Substitutions in a nanobody directed at a T9SS type A sorting domain

A site built from β-strands and their connecting loops poses a problem of both shape and solvation: a binder must fit closely against exposed side chains while compensating any polar groups it cuts off from water. Here that site belongs to a T9SS type A sorting domain-containing protein from Flavobacteriaceae, and the binder is a nanobody (VHH). All complexes are computed models, and the binding outcomes drawn from them are predictions rather than measurements.

Target sequence: MSKMWYITTVDGFKYYSEVDVAIKPSVLYAISPNPAINQITVSYKLNEVGSAYLMILGSYGTTNDSNNYVLDLNSTETTIDISNYPNGFYTVALICNGQIIDAKNLVKQ

Starting nanobody: QVQLQESGGGLVQAGGSLRLSCAASGQISSILQMGWFRQAPGKEREFVALILSGVDYTYYADSVQGRFTISRDNAETTVYLQMNSLKPEDTAVYYCAASRELGRFLPERADYWGQGTQVTVSS

Residues are numbered sequentially along each chain, without an antibody numbering scheme. Each mutant is made from, and compared with, the running best. Initially this is the starting nanobody, which cannot be placed reliably on the target.

Leu52→Lys in CDR2, together with Phe105→Leu in CDR3, is expected to hurt binding. The pair introduces a positive charge and removes an aromatic ring, but neither parent nor mutant has a dependable pose, so contacts cannot explain the result.

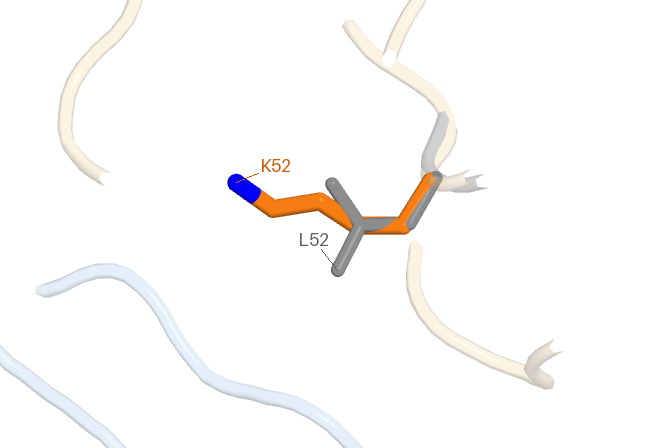
Leu52→Lys, with the old binder laid onto the new pose and no target residue near enough to draw; close-ups show the old side chain in gray, the new in orange and target residues in blue. The close-ups each come from a single predicted structure, whose polar contacts are dashed; the text follows the consensus of the predictions, so the two can differ.

The CDR2 substitution Tyr57→Phe is also expected to hurt. Only a hydroxyl is removed, but its role cannot be read while the binding geometry remains uncertain. The starting nanobody stays the running best.

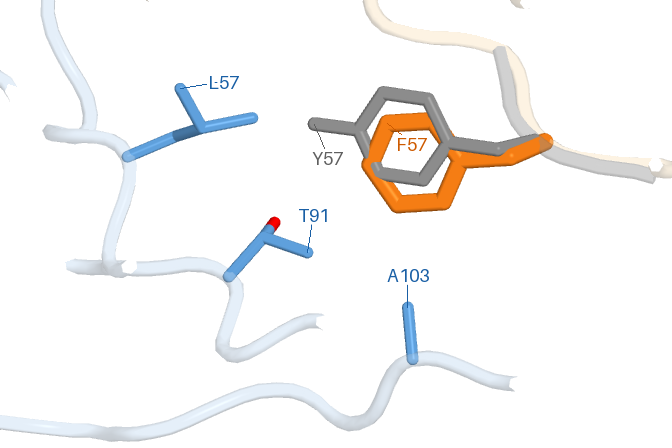
Tyr57→Phe, with the old binder laid onto the new pose, beside target Leu57, Thr91 and Ala103.

Combining Ile31→Tyr in CDR1 with Leu102→Met in CDR3 is expected to help greatly. A well-defined complex now emerges, in which binder Met102 rests against target Leu57, Thr91 and Ala103, while binder Tyr31 makes no persistent contact. Methionine is unbranched and more flexible than leucine, which may let it adapt to these strand side chains. Neither substitution is tested alone, however, and an indirect contribution from the tyrosine remains possible. Both are carried forward.

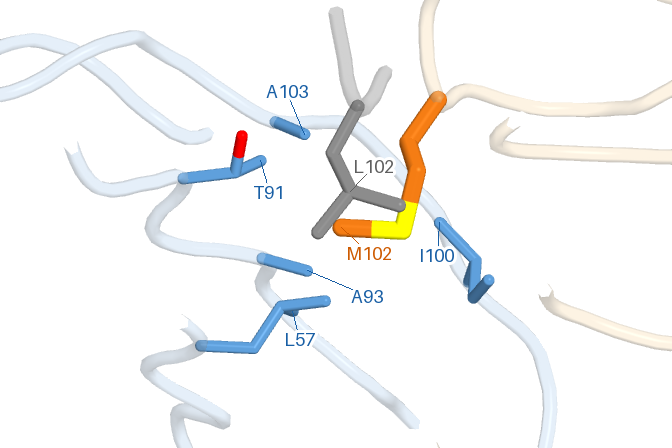
Leu102→Met with target Leu57, Thr91, Ala93, Ile100 and Ala103.

On this background, Tyr57→Phe with Gly103→Phe in CDR3 is expected to hurt severely. In the running best, binder Tyr57 hydrogen-bonds to the backbone of target Gly98 and Ile100 and lies against Ile100, which binder Gly103 just grazes. The mutant has no reliable pose. A phenylalanine side chain cannot supply those hydrogen bonds, and a ring in place of glycine may strain or crowd CDR3; either could be responsible.

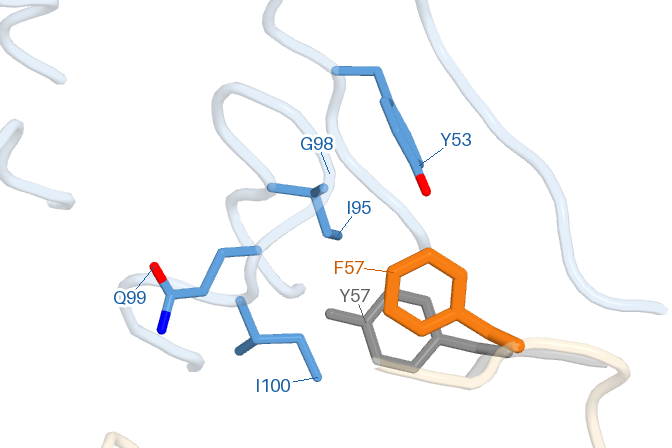
Tyr57→Phe, overlaid on the earlier pose, with target Tyr53, Ile95, Gly98, Gln99 and Ile100.

Gly103→Asp alone is expected to hurt badly. The glycine's light contact with target Ile100 gives way to an unresolved complex. A short carboxylate side chain is costly to desolvate beside a hydrophobic residue, and repulsion from target Asp102 may add to the penalty.

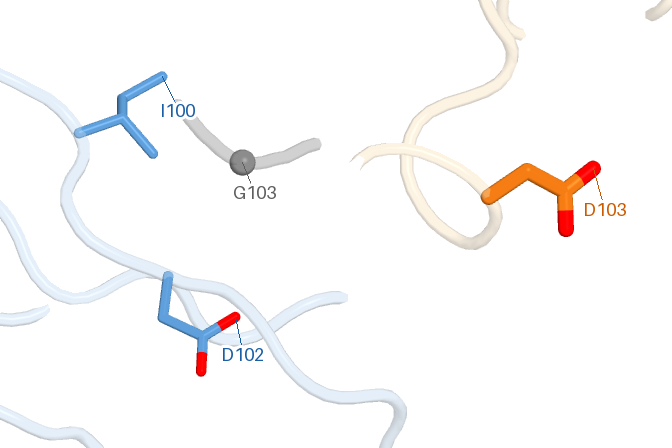
Gly103→Asp, overlaid on the earlier pose, with target Ile100 and Asp102.

Further along CDR3, Arg109→Lys is expected to hurt. The charge is preserved, and neither side chain contacts the target consistently. The pose shifts, bringing binder Tyr57 against target Ile95, so the contacts offer no clear reason for the decline. Arginine may help organize the loop, and it is retained.

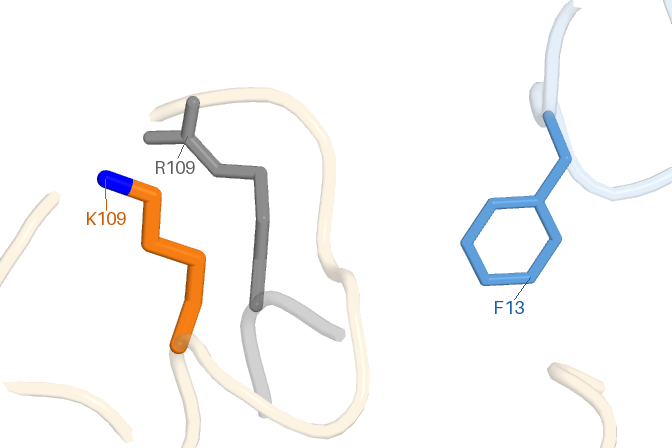
Arg109→Lys with target Phe13.

Tyr57→Ile is expected to hurt substantially. Isoleucine remains hydrophobic but lacks both the ring that covers target Ile100 and the hydroxyl that can reach the backbone of target Gly98 and Ile100. The mutant cannot be positioned with confidence, suggesting that nonpolar character alone is insufficient here.

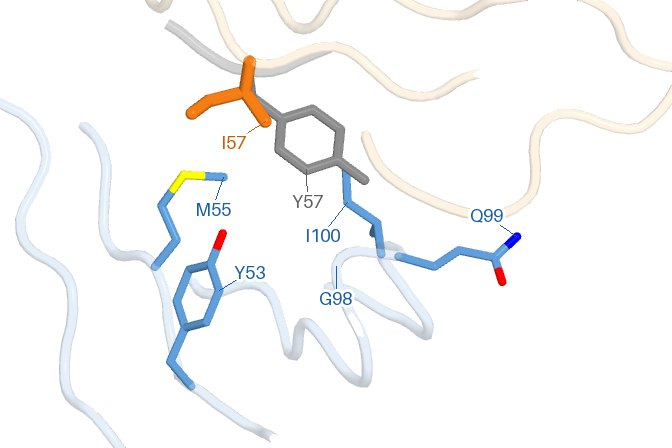
Tyr57→Ile, overlaid on the earlier pose, with target Tyr53, Met55, Gly98, Gln99 and Ile100.

At another CDR2 position, Leu52→Thr is expected to hurt greatly. Binder Leu52 packs against target Ile100, whereas the threonine mutant finds no settled orientation. Being shorter and more polar, threonine probably leaves part of this hydrophobic surface uncovered.

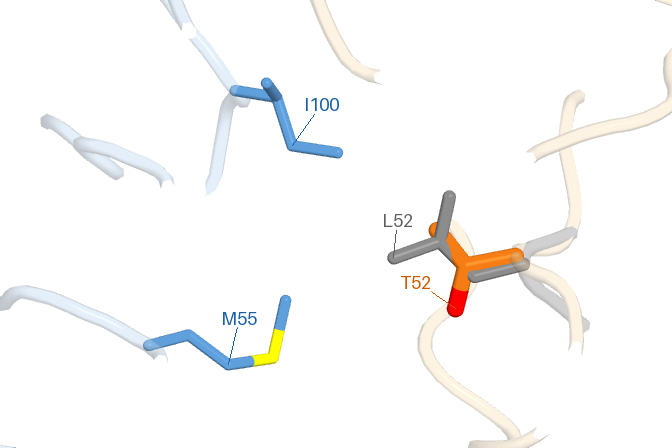
Leu52→Thr, overlaid on the earlier pose, with target Met55 and Ile100.

The CDR3 pair Arg104→Ile and Glu108→Tyr is expected to hurt severely. Beforehand, binder Arg104 leans on target Ile101 and binder Glu108 has no lasting target contact; afterward, the complex is poorly defined. Arginine can pack through its long aliphatic stem while keeping its charge in water, a reach that isoleucine may not match. Replacing the glutamate could also disturb the loop, and the effects cannot be separated.

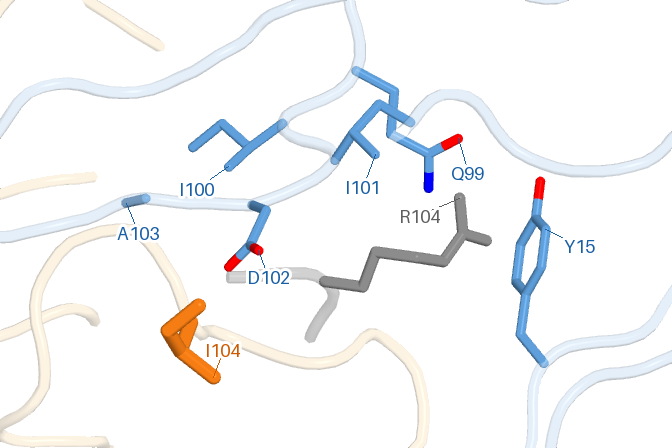
Arg104→Ile, overlaid on the earlier pose, with target Tyr15 and Gln99 through Ala103.

Leu32→Ile in CDR1 is expected to help. The leucine has no consistent contact with the target, while the isoleucine brushes target Leu57. The pose also adjusts so that binder Tyr57 gains packing against target Met55. Because these side chains are isomers, the benefit probably comes from shape: moving the branch point may let the nanobody seat better on the nonpolar strands. This mutant becomes the running best.

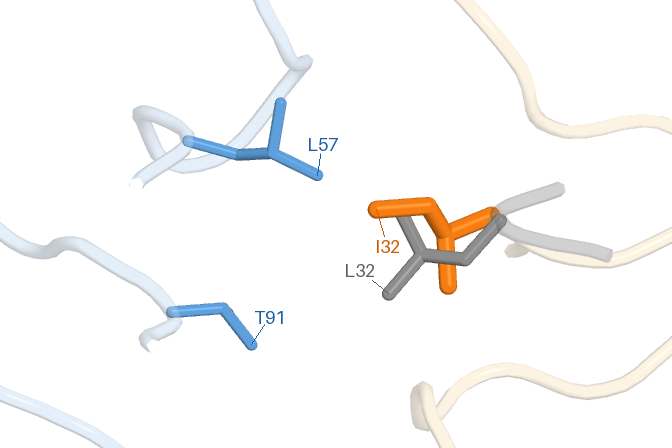
Leu32→Ile with target Leu57 and Thr91.

Together, Ser29→Asp in CDR1 and Tyr59→Asp in CDR2 are expected to hurt badly. Binder Ser29 has no stable target contact, but binder Tyr59 lies over target Gly98 and Gln99 and hydrogen-bonds to Gln99. No dependable pose survives the change. A flat ring suits the exposed backbone around a glycine, so its loss is a plausible cause, although the charge at binder position 29 may also matter.

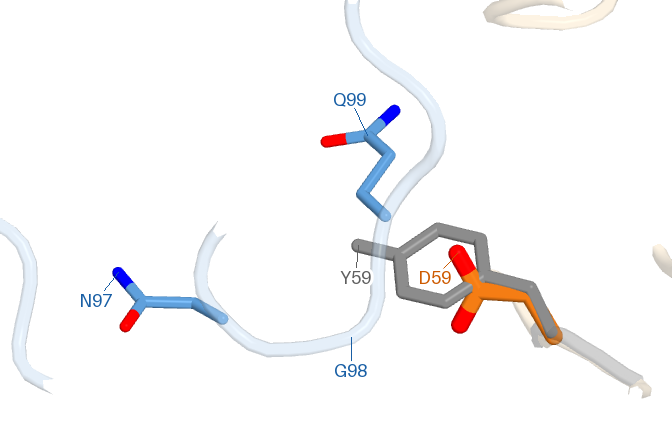
Tyr59→Asp, overlaid on the earlier pose, with target Asn97, Gly98 and Gln99.

Ser29→Thr with Gly103→Gln is expected to leave binding essentially unchanged. Threonine, like serine, forms no regular target contact, and glutamine only skims target Ile100, as glycine does. The pose moves, and binder Val55 loses its packing against target Leu57. Binder position 103 can thus accept a larger, neutral side chain in this background, which argues against a strict need for glycine. Neither substitution is kept.

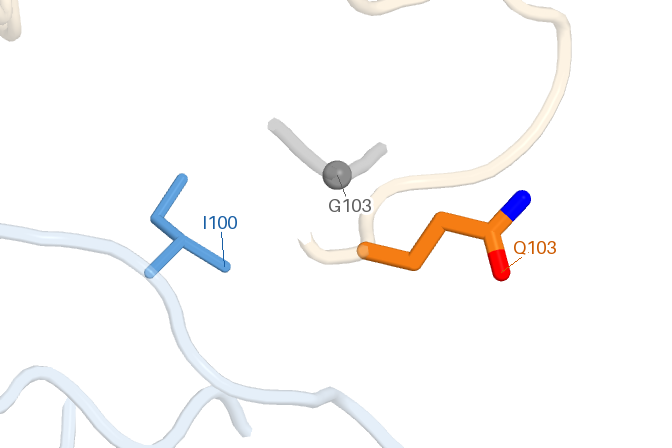
Gly103→Gln with target Ile100.

Within CDR2, Gly54→Ser plus Tyr59→Lys is expected to hurt greatly. Binder Gly54 has no persistent contact to lose, whereas replacing Tyr59 removes the ring on target Gly98 and Gln99 and the hydroxyl available to Gln99. The mutant's placement is uncertain. Lysine probably mimics tyrosine poorly, though serine could also restrict the loop.

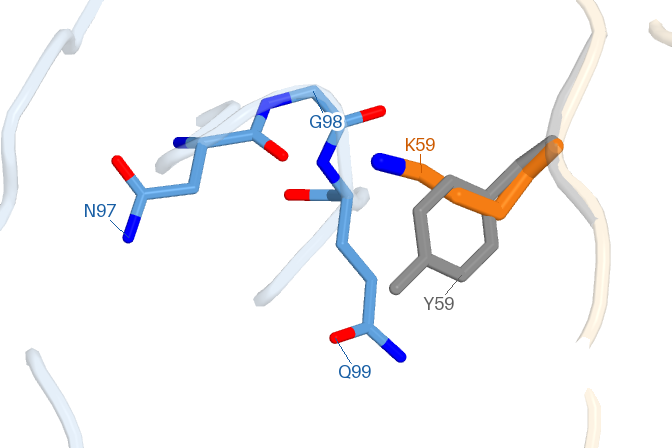
Tyr59→Lys, overlaid on the earlier pose, with target Asn97, Gly98 and Gln99.

Pairing Leu52→Lys with Tyr59→Thr is likewise expected to hurt severely. Both original residues engage the target, the leucine at Ile100 and the tyrosine at Gly98 and Gln99, and the mutant yields no trustworthy complex. Lysine would bring charge to a nonpolar contact, and threonine is probably too short to cover the target loop. Their shares of the loss are unknown.

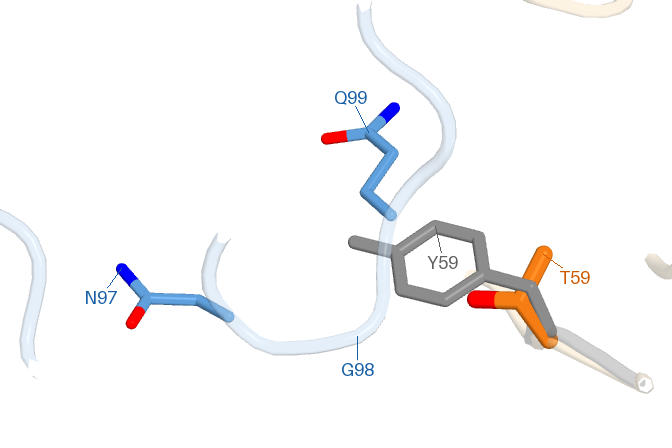
Tyr59→Thr, overlaid on the earlier pose, with target Asn97, Gly98 and Gln99.

Ser29→Asn combined with Gly54→Arg is expected to help. Binder position 29 still lacks a steady partner, but Arg54 hydrogen-bonds to the backbone of target Gly58, a contact the glycine does not make. The pose shifts, and binder Ile32 now packs fully against target Leu57. Arginine's length and hydrogen-bond donors suit an exposed loop carbonyl, making this a plausible source of the gain, although the asparagine's contribution is not isolated. Both substitutions enter the running best.

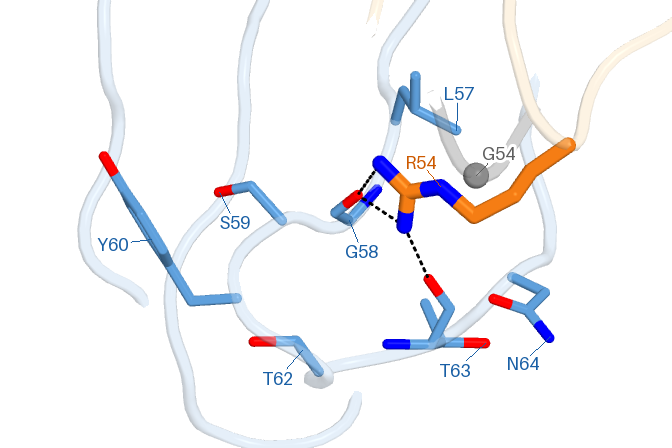
Gly54→Arg with target Leu57, Gly58, Ser59, Tyr60, Thr62, Thr63 and Asn64.

Tyr57→Arg is expected to hurt badly. Binder Tyr57 at this stage packs against target Met55 and Ile100 while hydrogen-bonding to the backbone of target Gly98 and Ile100; with arginine, the pose becomes unreliable. Arginine can donate hydrogen bonds, but its charge and flexibility probably fit poorly where a rigid, neutral ring both covers nonpolar surface and positions a hydroxyl.

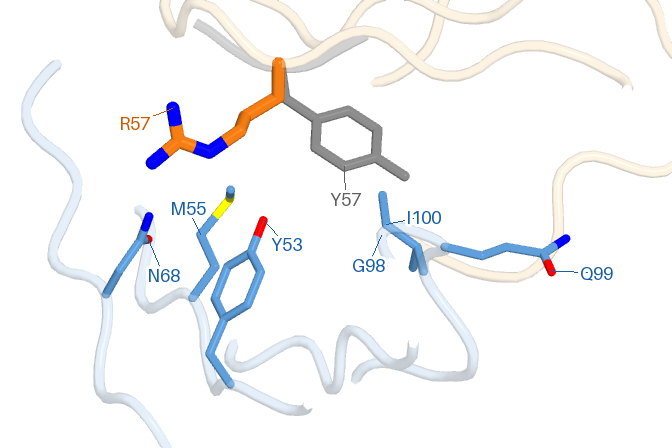
Tyr57→Arg, overlaid on the earlier pose, with target Tyr53, Met55, Asn68, Gly98, Gln99 and Ile100.

At the start of CDR2, Leu50→Ser is expected to hurt greatly. Binder Leu50 makes only glancing contact with target Ile100, yet the mutant has no well-determined pose. So light a contact hardly explains the loss. The leucine may instead support neighboring binder side chains in a way that small, polar serine cannot.

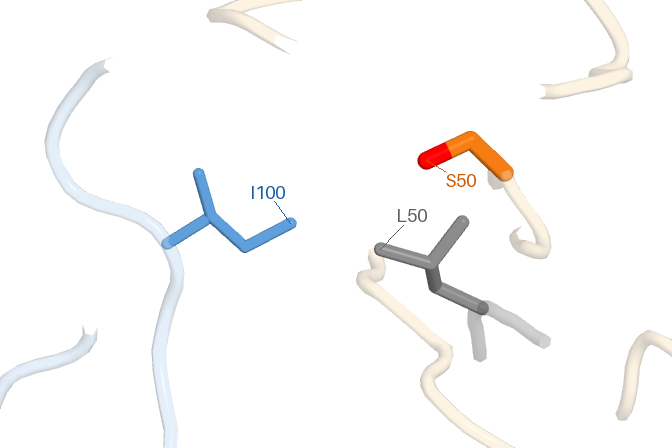
Leu50→Ser with target Ile100.

The best design overall carries Ser29→Asn, Ile31→Tyr, Leu32→Ile, Gly54→Arg and Leu102→Met. It is predicted to bind far better than the starting nanobody, and its interface is modeled with confidence.

Final nanobody: QVQLQESGGGLVQAGGSLRLSCAASGQINSYIQMGWFRQAPGKEREFVALILSRVDYTYYADSVQGRFTISRDNAETTVYLQMNSLKPEDTAVYYCAASREMGRFLPERADYWGQGTQVTVSS

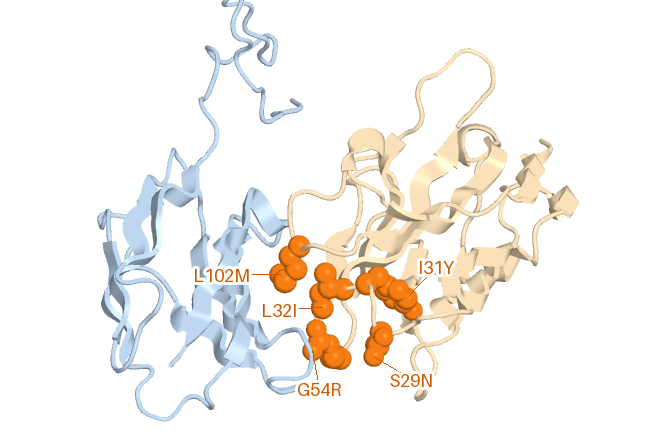
The whole final complex, with the target in pale blue, the binder in pale orange and side chains that differ from the start as orange spheres.

The predictions favor a binder that covers the hydrophobic strand residues Met55, Leu57 and Ile100 of the target and hydrogen-bonds to the adjacent backbone. CDR2 carries most of this interface. Tyrosine is preferred at binder position 57, where it combines packing with bonds to the backbone of target Gly98 and Ile100. It also appears preferred at position 59, over target Gly98 and Gln99, although that position is only changed alongside others. Binder Leu52 and Val55 supply aliphatic packing, and leucine is favored at position 50. Around this center, the models favor β-branched Ile32 against target Leu57 and, on the evidence of paired substitutions, flexible Met102 against target Thr91 and Ala93 and a long donor such as Arg54 reaching target Gly58. They disfavor small polar residues at binder positions 50 and 52, replacement of either CDR2 tyrosine at 57 or 59, aspartate at 103, lysine at 109, and the joint exchange of Arg104 and Glu108 for more hydrophobic residues.